Researcher: How does an antibody grip a mostly helical surface where greasy side chains lie among charges of both signs? It has to cover the former without burying the latter unpaired. Our target is an HTH gntR-type domain-containing protein from Actinomycetes.

Target sequence: MSIDDSRPIWVQLVETFRINIVSGTWPPSSKIPSVRELALQAGVNPNTIQRALGELDRQGLTEAERAQGRFVTADQHVIDVTRAELALDATRDHITTVTQLGLSLDRAQELLAEQWTDIERTIREGDAQ

Starting antibody Fv: VH: EVQLQQSGTVLARPGASVKMSCEASGYTYGGRVVHWVKQRPGQGLEWIGAINPLKGKASYIQKFKGKAKLTAVTSTTSVYMELSSLTNEDSAVYYCTLWNVLTGSNYWGQGTLVTVSA VL: EIVLTQSPVTLSVTPGDSVSLSCRASRDVDEDLHWFQQTSHESPRLLIKYAKLLDSGIPSRFSGSGSGTDFTLSINSVETEDFGMYFCQQDYEQHWTFGGGTKLEIK

The two are predicted to dock like this:
């Protein structure tokens, strides 16, 4: 996890944890690592992890069960809405960048289509290693 | 880009109920939990409660349990607050507000004025 | 319940003066303390988030500091549009609370 000093650490953890859920790294209904384990993995105070997990609960992505731990929601609709939001954010950032570079919509679409397969393959091969 | 539009001024009699709305436009993401705040002249801002429209779950501060009821229409950006058993103490402006926690953006509705008089 | 106590209740100043507004929490709220401005008959407007981060579009004459229980909003060289009410708010817990407000008025 990369830490950005311009934003609260717990907000950055929320971003990371949302990605874990929508990507399936933390599958629906699965048990999330404990606050202590997450704090060790991220190198942060356990209270910072608890603040981030509280926000995930509020967003409906996780649910704490007394004495059982914390679980990813079984509600696929909540997961799907969250995934769509993250994809829209990435699309907005891309459009902002290419517009600043002077690309038209047509040129941006061509570039995306030309590069999609090669970049997707490179990402899959990097992850497999 | 997000705007919260609230329903108009309400004049009500003691003992009646009122239902007001808050609708988000220009919605992108992260604005699912809608908070409600009461403001009486001279008493400042009071948090009433919040609702996540995706789950339909609402939470309230103890003072407003039984007084306020938060609801949402499934798959929309509209939420509602109903106030019941109105008294003069319910005369106030009621705001809806939300945070996009990830961007740190905060949005407020324009407020709904409720006046309770005999 | 976390109580936020703002002081002073009223500040009377001349445009160009610099001021500091205080917000004290009854319990540690870390940096989850936000400052809002409210002018007559308008909705609150976020100024400072997470104690010290200036919201987008807010003039740099505003600044915030503090953590835990003691927080300060500073305005360098007050301008005529700055007069109005200022509230602190915590969201450290799910149940929000607000301070009672500080009125900034023209002397």
């Amino acid at each position: 996890m990369s830490i950005d000093d311009s934003r609260p650490i717990w907000v950055q953890l929320v971003e990371t944890f949302r990605i874990n859920i929508v990507s399936g790294t933390w599958p629906p209904s699965s048990k999330i690592p404990s606050v202590r384990e997450l704090a060790l993995q991220a190198g942060v105070n356990p209270n910072t992890i608890q603040r981030a997990l509280g926000e995930l609960d509020r967003q409906g992505l996780t649910e704490a069960e007394r004495a059982q731990g914390r679980f990813v929601t079984a509600d696929q609709h909540v997961i799907d809405v969250t995934r769509a939001e993250l994809a829209l954010d990435a699309t907005r950032d891309h459009i902002t960048t290419v517009t600043q570079l002077g690309l038209s919509l047509d040129r941006a679409q061509e570039l995306l289509a030309e590069q999609w397969t090669d970049i997707e393959r490179t990402i899959r091969e990097g992850d497999a290693q | 880009e997000v705007q919260l539009q609230q329903s108009g001024t309400v004049l009500a009699r003691p003992g009646a109920s009122v239902k007001m709305s808050c609708e988000a436009s220009g919605y992108t993401y992260g604005g699912r939990v809608v908070h409600w705040v009461k403001q009486r002249p001279g008493q400042g801002l009071e948090w009433i409660g919040a609702i996540n429209p995706l789950k339909g779950k609402a939470s309230y501060i103890q003072k407003f349990k039984g007084k306020a009821k938060l609801t949402a229409v499934t798959s929309t950006t509209s939420v509602y607050m109903e106030l019941s058993s109105l008294t003069n103490e319910d005369s106030a402006v009621y705001y809806c507000t939300l945070w996009n926690v990830l961007t740190g953006s905060n949005y407020w509705g324009q407020g709904t004025l409720v006046t309770v008089s005999a | 319940e976390i109580v936020l106590t703002q002081s002073p209740v009223t500040l009377s100043v001349t445009p160009g003066d610099s001021v500091s507004l205080s917000c004290r929490a009854s319990r540690d709220v870390d940096e989850d303390l936000h400052w809002f401005q409210q002018t007559s008959h308008e909705s609150p407007r976020l100024l400072i988030k997470y104690a010290k981060l200036l919201d987008s579009g807010i003039p740099s004459r505003f600044s915030g500091s503090g953590s835990g229980t003691d927080f300060t909003l500073s305005i360098n060289s007050v301008e005529t549009e700055d007069f109005g009410m200022y509230f602190c708010q915590q969201d450290y817990e799910q149940h929000w609370t607000f301070g009672g407000g500080t009125k900034l008025e023209i002397k």

Modeller: The structures are computed rather than measured, as is every verdict on whether a substitution helps, hurts or leaves binding alone. Numbering runs sequentially along each chain. Antibody residues carry HC or LC, for heavy or light chain, and unprefixed residues belong to the target. Each step is compared with the incumbent, the best design so far.

Researcher: What happens with HC T28Q and LC D91E?

Modeller: Predicted binding is weaker, so the starting design stays. LC Asp91, in CDR-L3, holds Arg51 through a backbone hydrogen bond and a salt bridge, and glutamate keeps only the former. Its extra methylene may misplace the charge, though the HC change, which makes no steady contact, could also contribute.

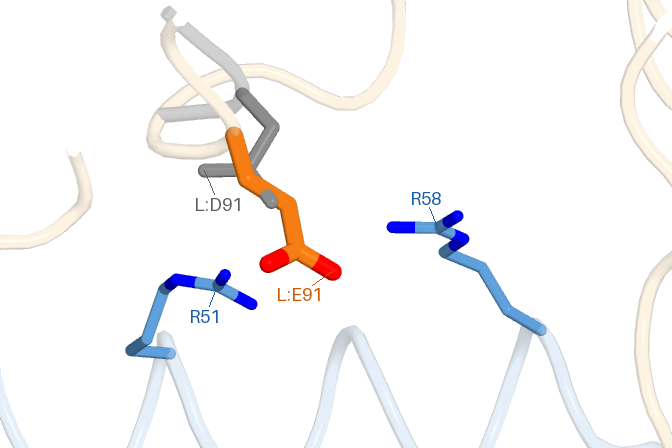
LC D91E near Arg51 and Arg58, with the old side chain gray, the new one orange and target residues blue. The close-ups each come from a single predicted structure, whose polar contacts are dashed; the text counts only contacts that most of the models share.

Researcher: And HC L102S with LC Y50R and D91W?

Modeller: That is a far poorer predicted binder, and it is dropped. Originally HC Leu102 lies against Val14, Glu15 and Arg18, LC Tyr50 covers Pro8 and Trp10, and LC Asp91 pairs with Arg51. The variant cannot be placed reliably, so I can only infer that sacrificing nonpolar packing and a charge pair together is too much.

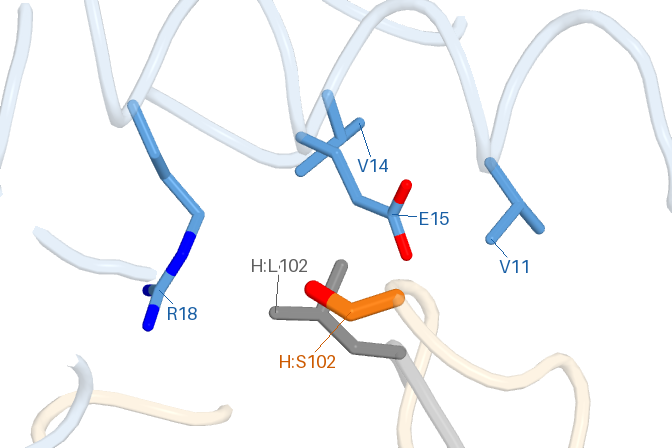
HC L102S with Val11, Val14, Glu15 and Arg18.

Researcher: What about HC P53I and T103R, plus LC L53I?

Modeller: The predicted effect is positive, making this the incumbent. In CDR-H3, HC Arg103 forms a salt bridge to Asp89 where threonine had no steady partner, although it also nears Arg92. LC position 53 still only grazes the target around Ser6, and HC position 53 stays out of contact. Elsewhere, HC Gly30 gains a backbone hydrogen bond to Glu85 and HC Arg32 engages Gln59. No substitution can take sole credit.

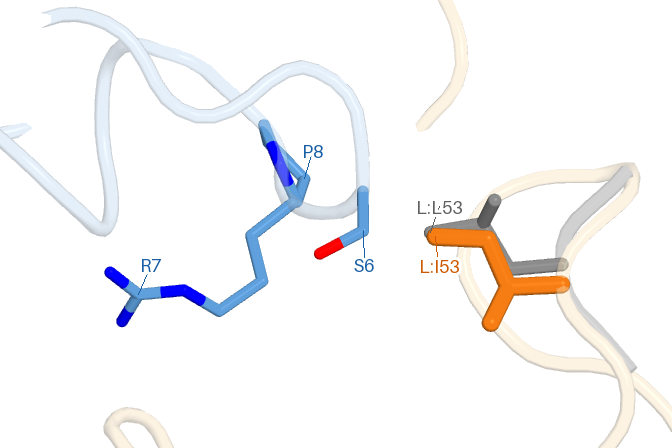
LC L53I beside Ser6, Arg7 and Pro8.

Researcher: How do HC L102F and R103K compare?

Modeller: Predicted binding is about the same, and the incumbent stands. Phenylalanine covers Val14, Glu15 and Arg18 as leucine does, while lysine preserves the Asp89 salt bridge without the close approach to Arg92. Both seem to do their predecessors' jobs.

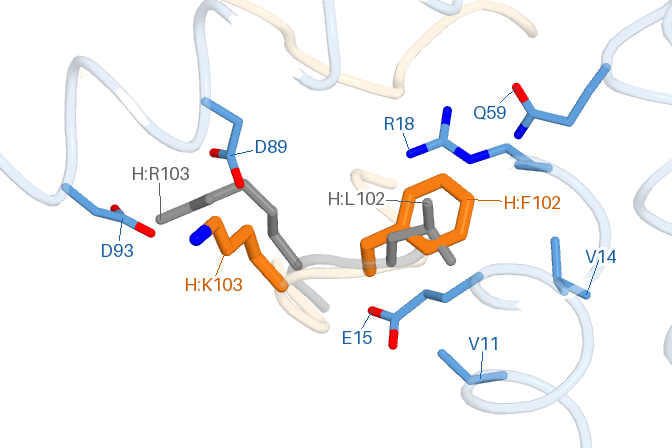
HC L102F and R103K, with target residues including Val14, Glu15, Arg18 and Asp89.

Researcher: Suppose we make LC Y50R and Q94R.

Modeller: Predicted binding weakens, so neither is kept. LC Arg50 still meets Pro8, but gives up Trp10 and brings positive charge near Arg51. LC Arg94 loses the backbone hydrogen bond that glutamine makes to Arg58. The hydrogen bonds from LC Asp32 to Trp10 and LC Asp91 to Arg51 disappear too. This already basic area probably disfavors added cations.

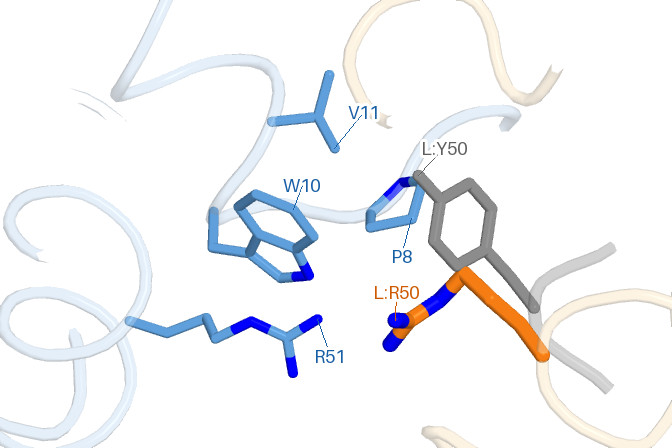
LC Y50R among Pro8, Trp10, Val11 and Arg51.

Researcher: What does HC K55T do alone?

Modeller: It gives a better predicted binder and is carried forward. In CDR-H2, lysine rests against Gly60, whereas threonine just brushes Gly60 and Val78. The contacts don't explain the gain. Lysine's starting salt bridge to Asp75 is already absent in the incumbent, so perhaps a long, unpaired cation is a burden here.

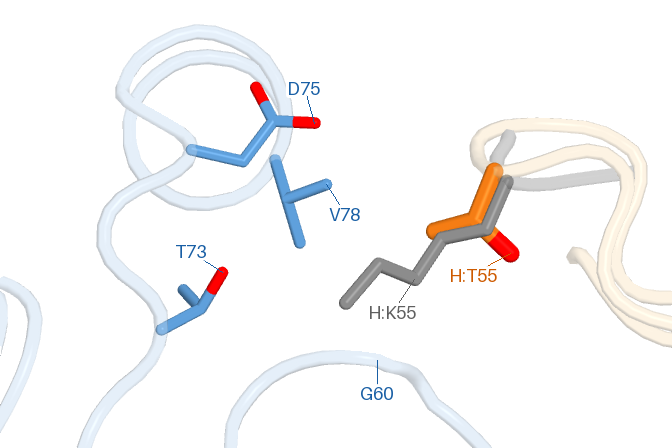
HC K55T near Gly60, Thr73, Asp75 and Val78.

Researcher: And reverting two positions, with HC R103T and LC I53L?

Modeller: The predicted effect is neutral, so the incumbent keeps HC Arg103 and LC Ile53. Threonine gives up both the attraction to Asp89 and the proximity to Arg92, which may cancel, and leucine sits more snugly against Ser6. This hints that HC P53I mattered in the earlier gain, perhaps through loop shape, but it is never tested alone.

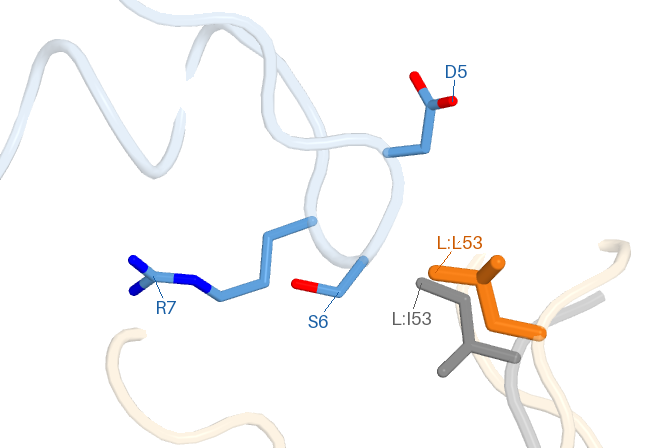
LC I53L beside Asp5, Ser6 and Arg7.

Researcher: What about HC R103F?

Modeller: Predicted binding is weaker, and arginine stays. The ring lies against Asp89 in place of the salt bridge, and neighboring HC Leu102 loses Val14. Since threonine also lacks that bridge yet appears tolerated, the likelier problem is a bulky hydrophobe that crowds a carboxylate and disturbs the loop.

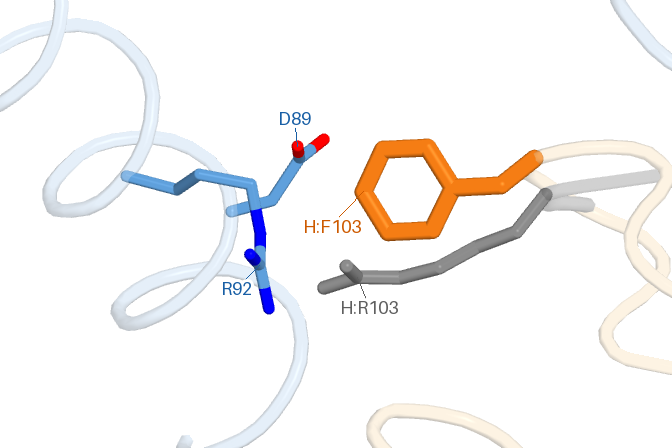
HC R103F with Asp89 and Arg92.

Researcher: Where do HC V33N and LC Q94E take us?

Modeller: To stronger predicted binding and a new incumbent. In CDR-H1, HC Val33 simply leans on Arg58, while asparagine's amide hydrogen-bonds to its backbone. LC Glu94 loses glutamine's backbone bond and only skims Arg58, though its charge may suit the area. HC Gly30 and HC Arg32 gain hydrogen bonds to Gln59, and HC Tyr29 reaches Glu15. A better-seated CDR-H1 is plausible, but the substitutions aren't separated.

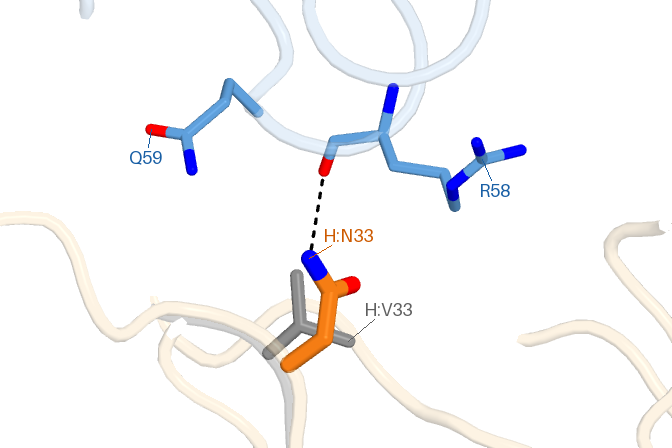
HC V33N next to Arg58 and Gln59.

Researcher: Then HC R32H, N52F and V101M together?

Modeller: The predicted effect is strongly negative, and all are discarded. HC Arg32 hydrogen-bonds to Gln59 and Thr82 and pairs with Glu85, whereas the shorter histidine holds nothing steadily. HC Phe52 touches Gln59 but cannot replace asparagine's bonds to the Arg58 and Gln59 backbone. HC Met101 keeps valine's partners and adds Val14. The binder shifts and HC Tyr29 loses Glu15 and Leu86. New contacts, including HC Arg103 pairing with Asp93, apparently cannot repay the lost polar network.

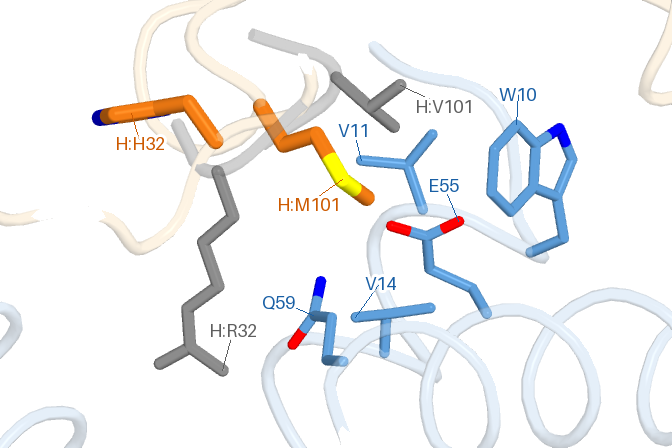
HC V101M and R32H with Trp10, Val11, Val14, Glu55 and Gln59, the old binder overlaid on the new pose.

Researcher: How about HC A58T with LC D30G and E93D?

Modeller: Predicted binding is essentially unchanged, so they aren't adopted. None of these positions holds the target before or after. HC Tyr29 lets go of Glu15 and HC Arg32 loses a hydrogen bond to Gln59, suggesting those particular contacts are dispensable.

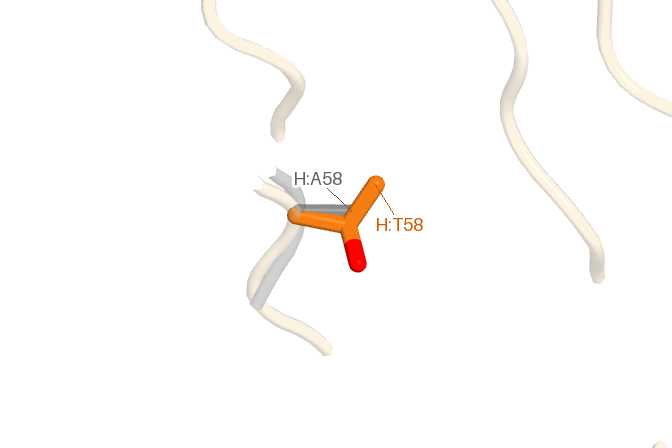
HC A58T, with no target residue close enough to draw.

Researcher: And HC V101I by itself?

Modeller: It is an equivalent predicted binder, and valine remains. Both branched hydrophobes nestle against Trp10, Val11 and Glu55, so the extra carbon finds no new partner. The links from HC Tyr29 to Glu15 and HC Gly30 to Gln59 lapse without evident net cost.

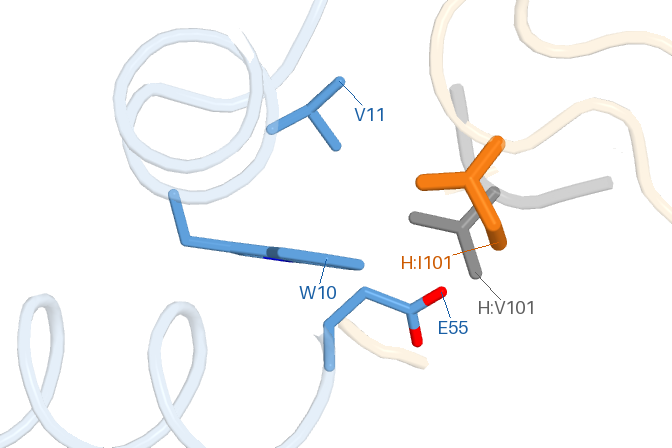
HC V101I against Trp10, Val11 and Glu55.

Researcher: What comes of HC Y27A and LC I53K?

Modeller: Predicted binding holds level, leaving the incumbent in place. Alanine gives up Leu88, but HC Tyr29 takes over that contact while leaving Glu15 and Leu86. LC Lys53 retains Ser6 and adds a hydrogen bond to the Asp5 backbone. Either these edge contacts matter little or the gains offset the losses.

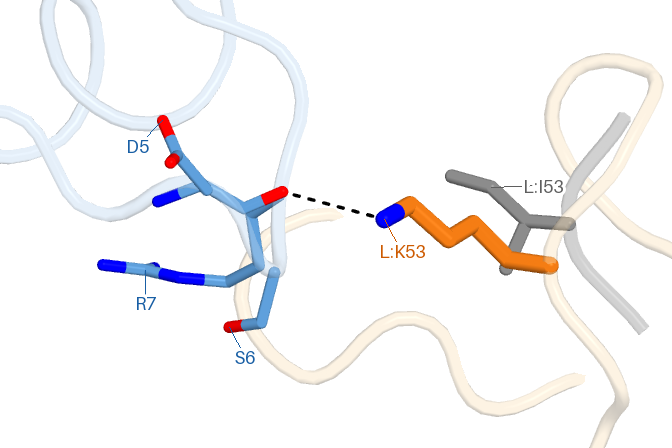
LC I53K beside Asp5, Ser6 and Arg7.

Researcher: Consider HC G30E and N33D.

Modeller: They make a poorer predicted binder and are set aside. HC Glu30 pairs with Arg92, but sits against Glu85 and near Asp89, and glycine's backbone bonds to Gln59 and Glu85 vanish. HC Asp33 trades the bond to Arg58's backbone for a salt bridge. HC Tyr29 also loses Glu15 and Leu86. The new charge pairs seemingly cannot offset lost backbone bonds and acid meeting acid.

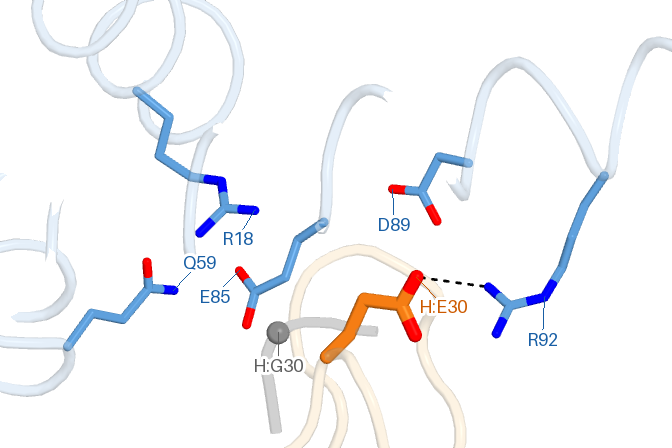
HC G30E among Arg18, Gln59, Glu85, Asp89 and Arg92.

Researcher: What if HC Y29E accompanies HC L102F?

Modeller: There is no clear predicted effect, and the incumbent continues. HC Tyr29 hydrogen-bonds to Glu15 and Arg18 and spreads across Glu85, Leu86 and Asp89. Glutamate keeps only Glu85 and brings like charge near Asp89. HC Phe102 again matches leucine's contacts, and HC Tyr27 gains a hydrogen bond to Asp89, which may compensate. The ring at HC position 29 seems less important than it looks.

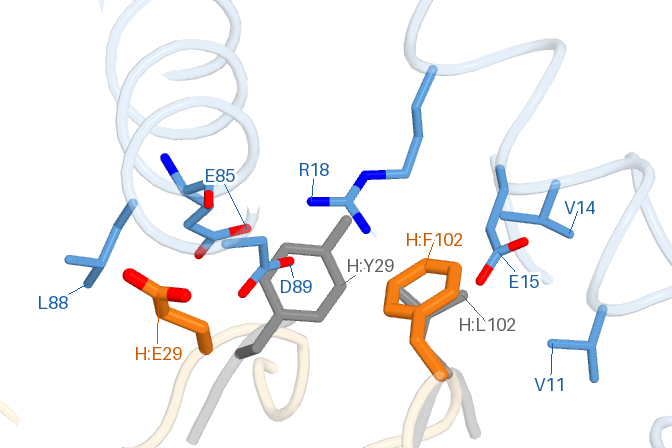
HC Y29E and L102F, with target residues including Val14, Glu15, Arg18, Glu85 and Asp89.

Researcher: How does HC G30T fare with LC D32A and Y92F?

Modeller: Predicted binding is weaker, so the set is rejected. HC Thr30 loses glycine's backbone bonds and hardly reaches Arg18 and Glu85. In CDR-L1, LC Ala32 cannot reproduce aspartate's hydrogen bond to Trp10 or salt bridge to Arg51. LC position 92 only grazes Arg51 with either ring. HC Tyr27 and HC Tyr29 also shed contacts. The glycine and aspartate losses are both plausible causes.

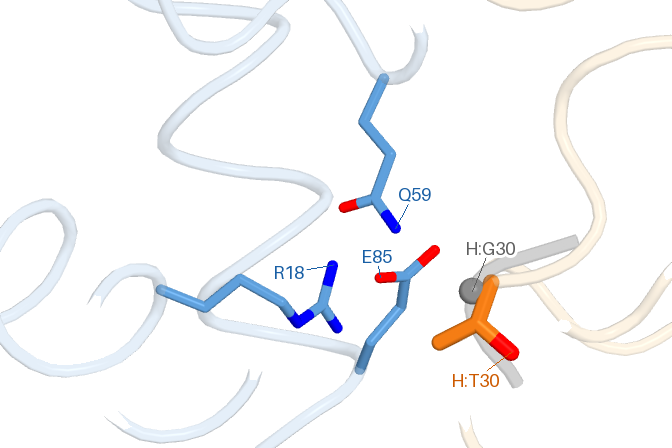
HC G30T near Arg18, Gln59 and Glu85.

Researcher: And HC Y27S with Y29F?

Modeller: Predicted binding is comparable, and neither is retained. Serine leaves Leu88 and just brushes Arg92. Lacking a hydroxyl, HC Phe29 loses the bonds to Glu15 and Arg18 and settles against Glu85 and Leu88. Despite further losses at Gln59 and Val11, this edge of CDR-H1 appears able to rearrange cheaply.

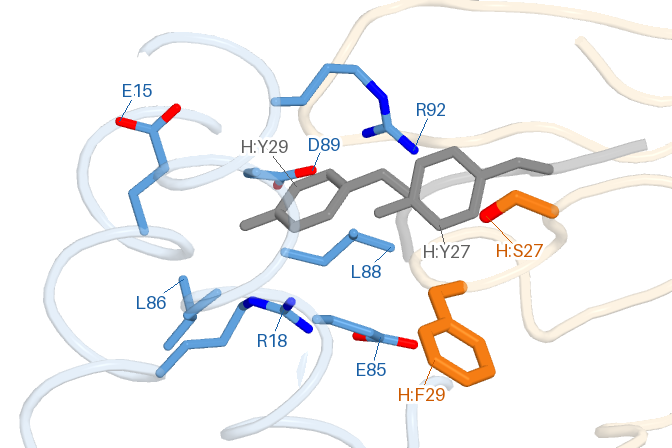
HC Y29F and Y27S, with target residues including Glu15, Arg18, Glu85, Leu88 and Arg92.

Researcher: Which design is best overall?

Modeller: The incumbent carrying HC V33N, P53I, K55T and T103R with LC L53I and Q94E. Its predicted binding is far stronger than the starting design's, and its interface is modelled with confidence.

Final sequence: VH: EVQLQQSGTVLARPGASVKMSCEASGYTYGGRNVHWVKQRPGQGLEWIGAINILTGKASYIQKFKGKAKLTAVTSTTSVYMELSSLTNEDSAVYYCTLWNVLRGSNYWGQGTLVTVSA VL: EIVLTQSPVTLSVTPGDSVSLSCRASRDVDEDLHWFQQTSHESPRLLIKYAKILDSGIPSRFSGSGSGTDFTLSINSVETEDFGMYFCQQDYEEHWTFGGGTKLEIK

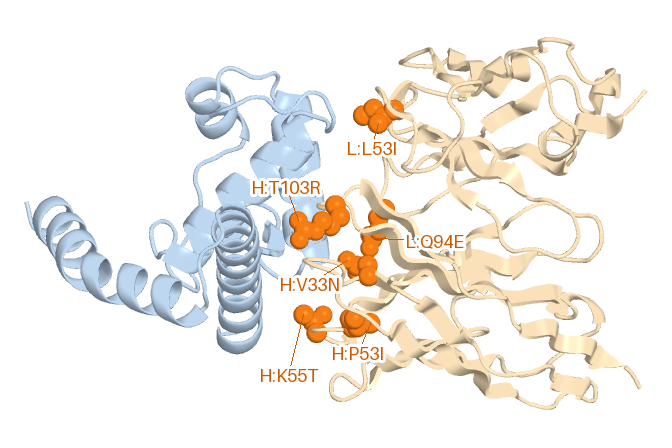
The final complex, with the target pale blue, the binder pale orange and side chains that differ from the start as orange spheres.

Researcher: So what does this target want from a binder?

Modeller: The predictions favor hydrophobic cover beside well-placed polar groups, though much of the evidence comes from combined substitutions. Around Pro8, Trp10, Val11 and Val14, they favor aromatic LC Tyr50, valine or isoleucine at HC 101, and leucine or phenylalanine at HC 102. Arg51 suits short acids at LC 32 and 91, although only the former keeps its salt bridge in the final model. Across Arg58, Gln59 and Glu85, they favor HC Gly30 for backbone bonding, HC Arg32 for reach and charge, and small amides in HC Asn33 and HC Asn52. Threonine is preferred to lysine at HC 55, while HC 27, HC 29 and LC 53 look permissive.

The predictions argue against added cations near Arg51 and Arg58, phenylalanine at HC 103, replacing HC Gly30, and giving up backbone hydrogen bonds for bulk or extra salt bridges.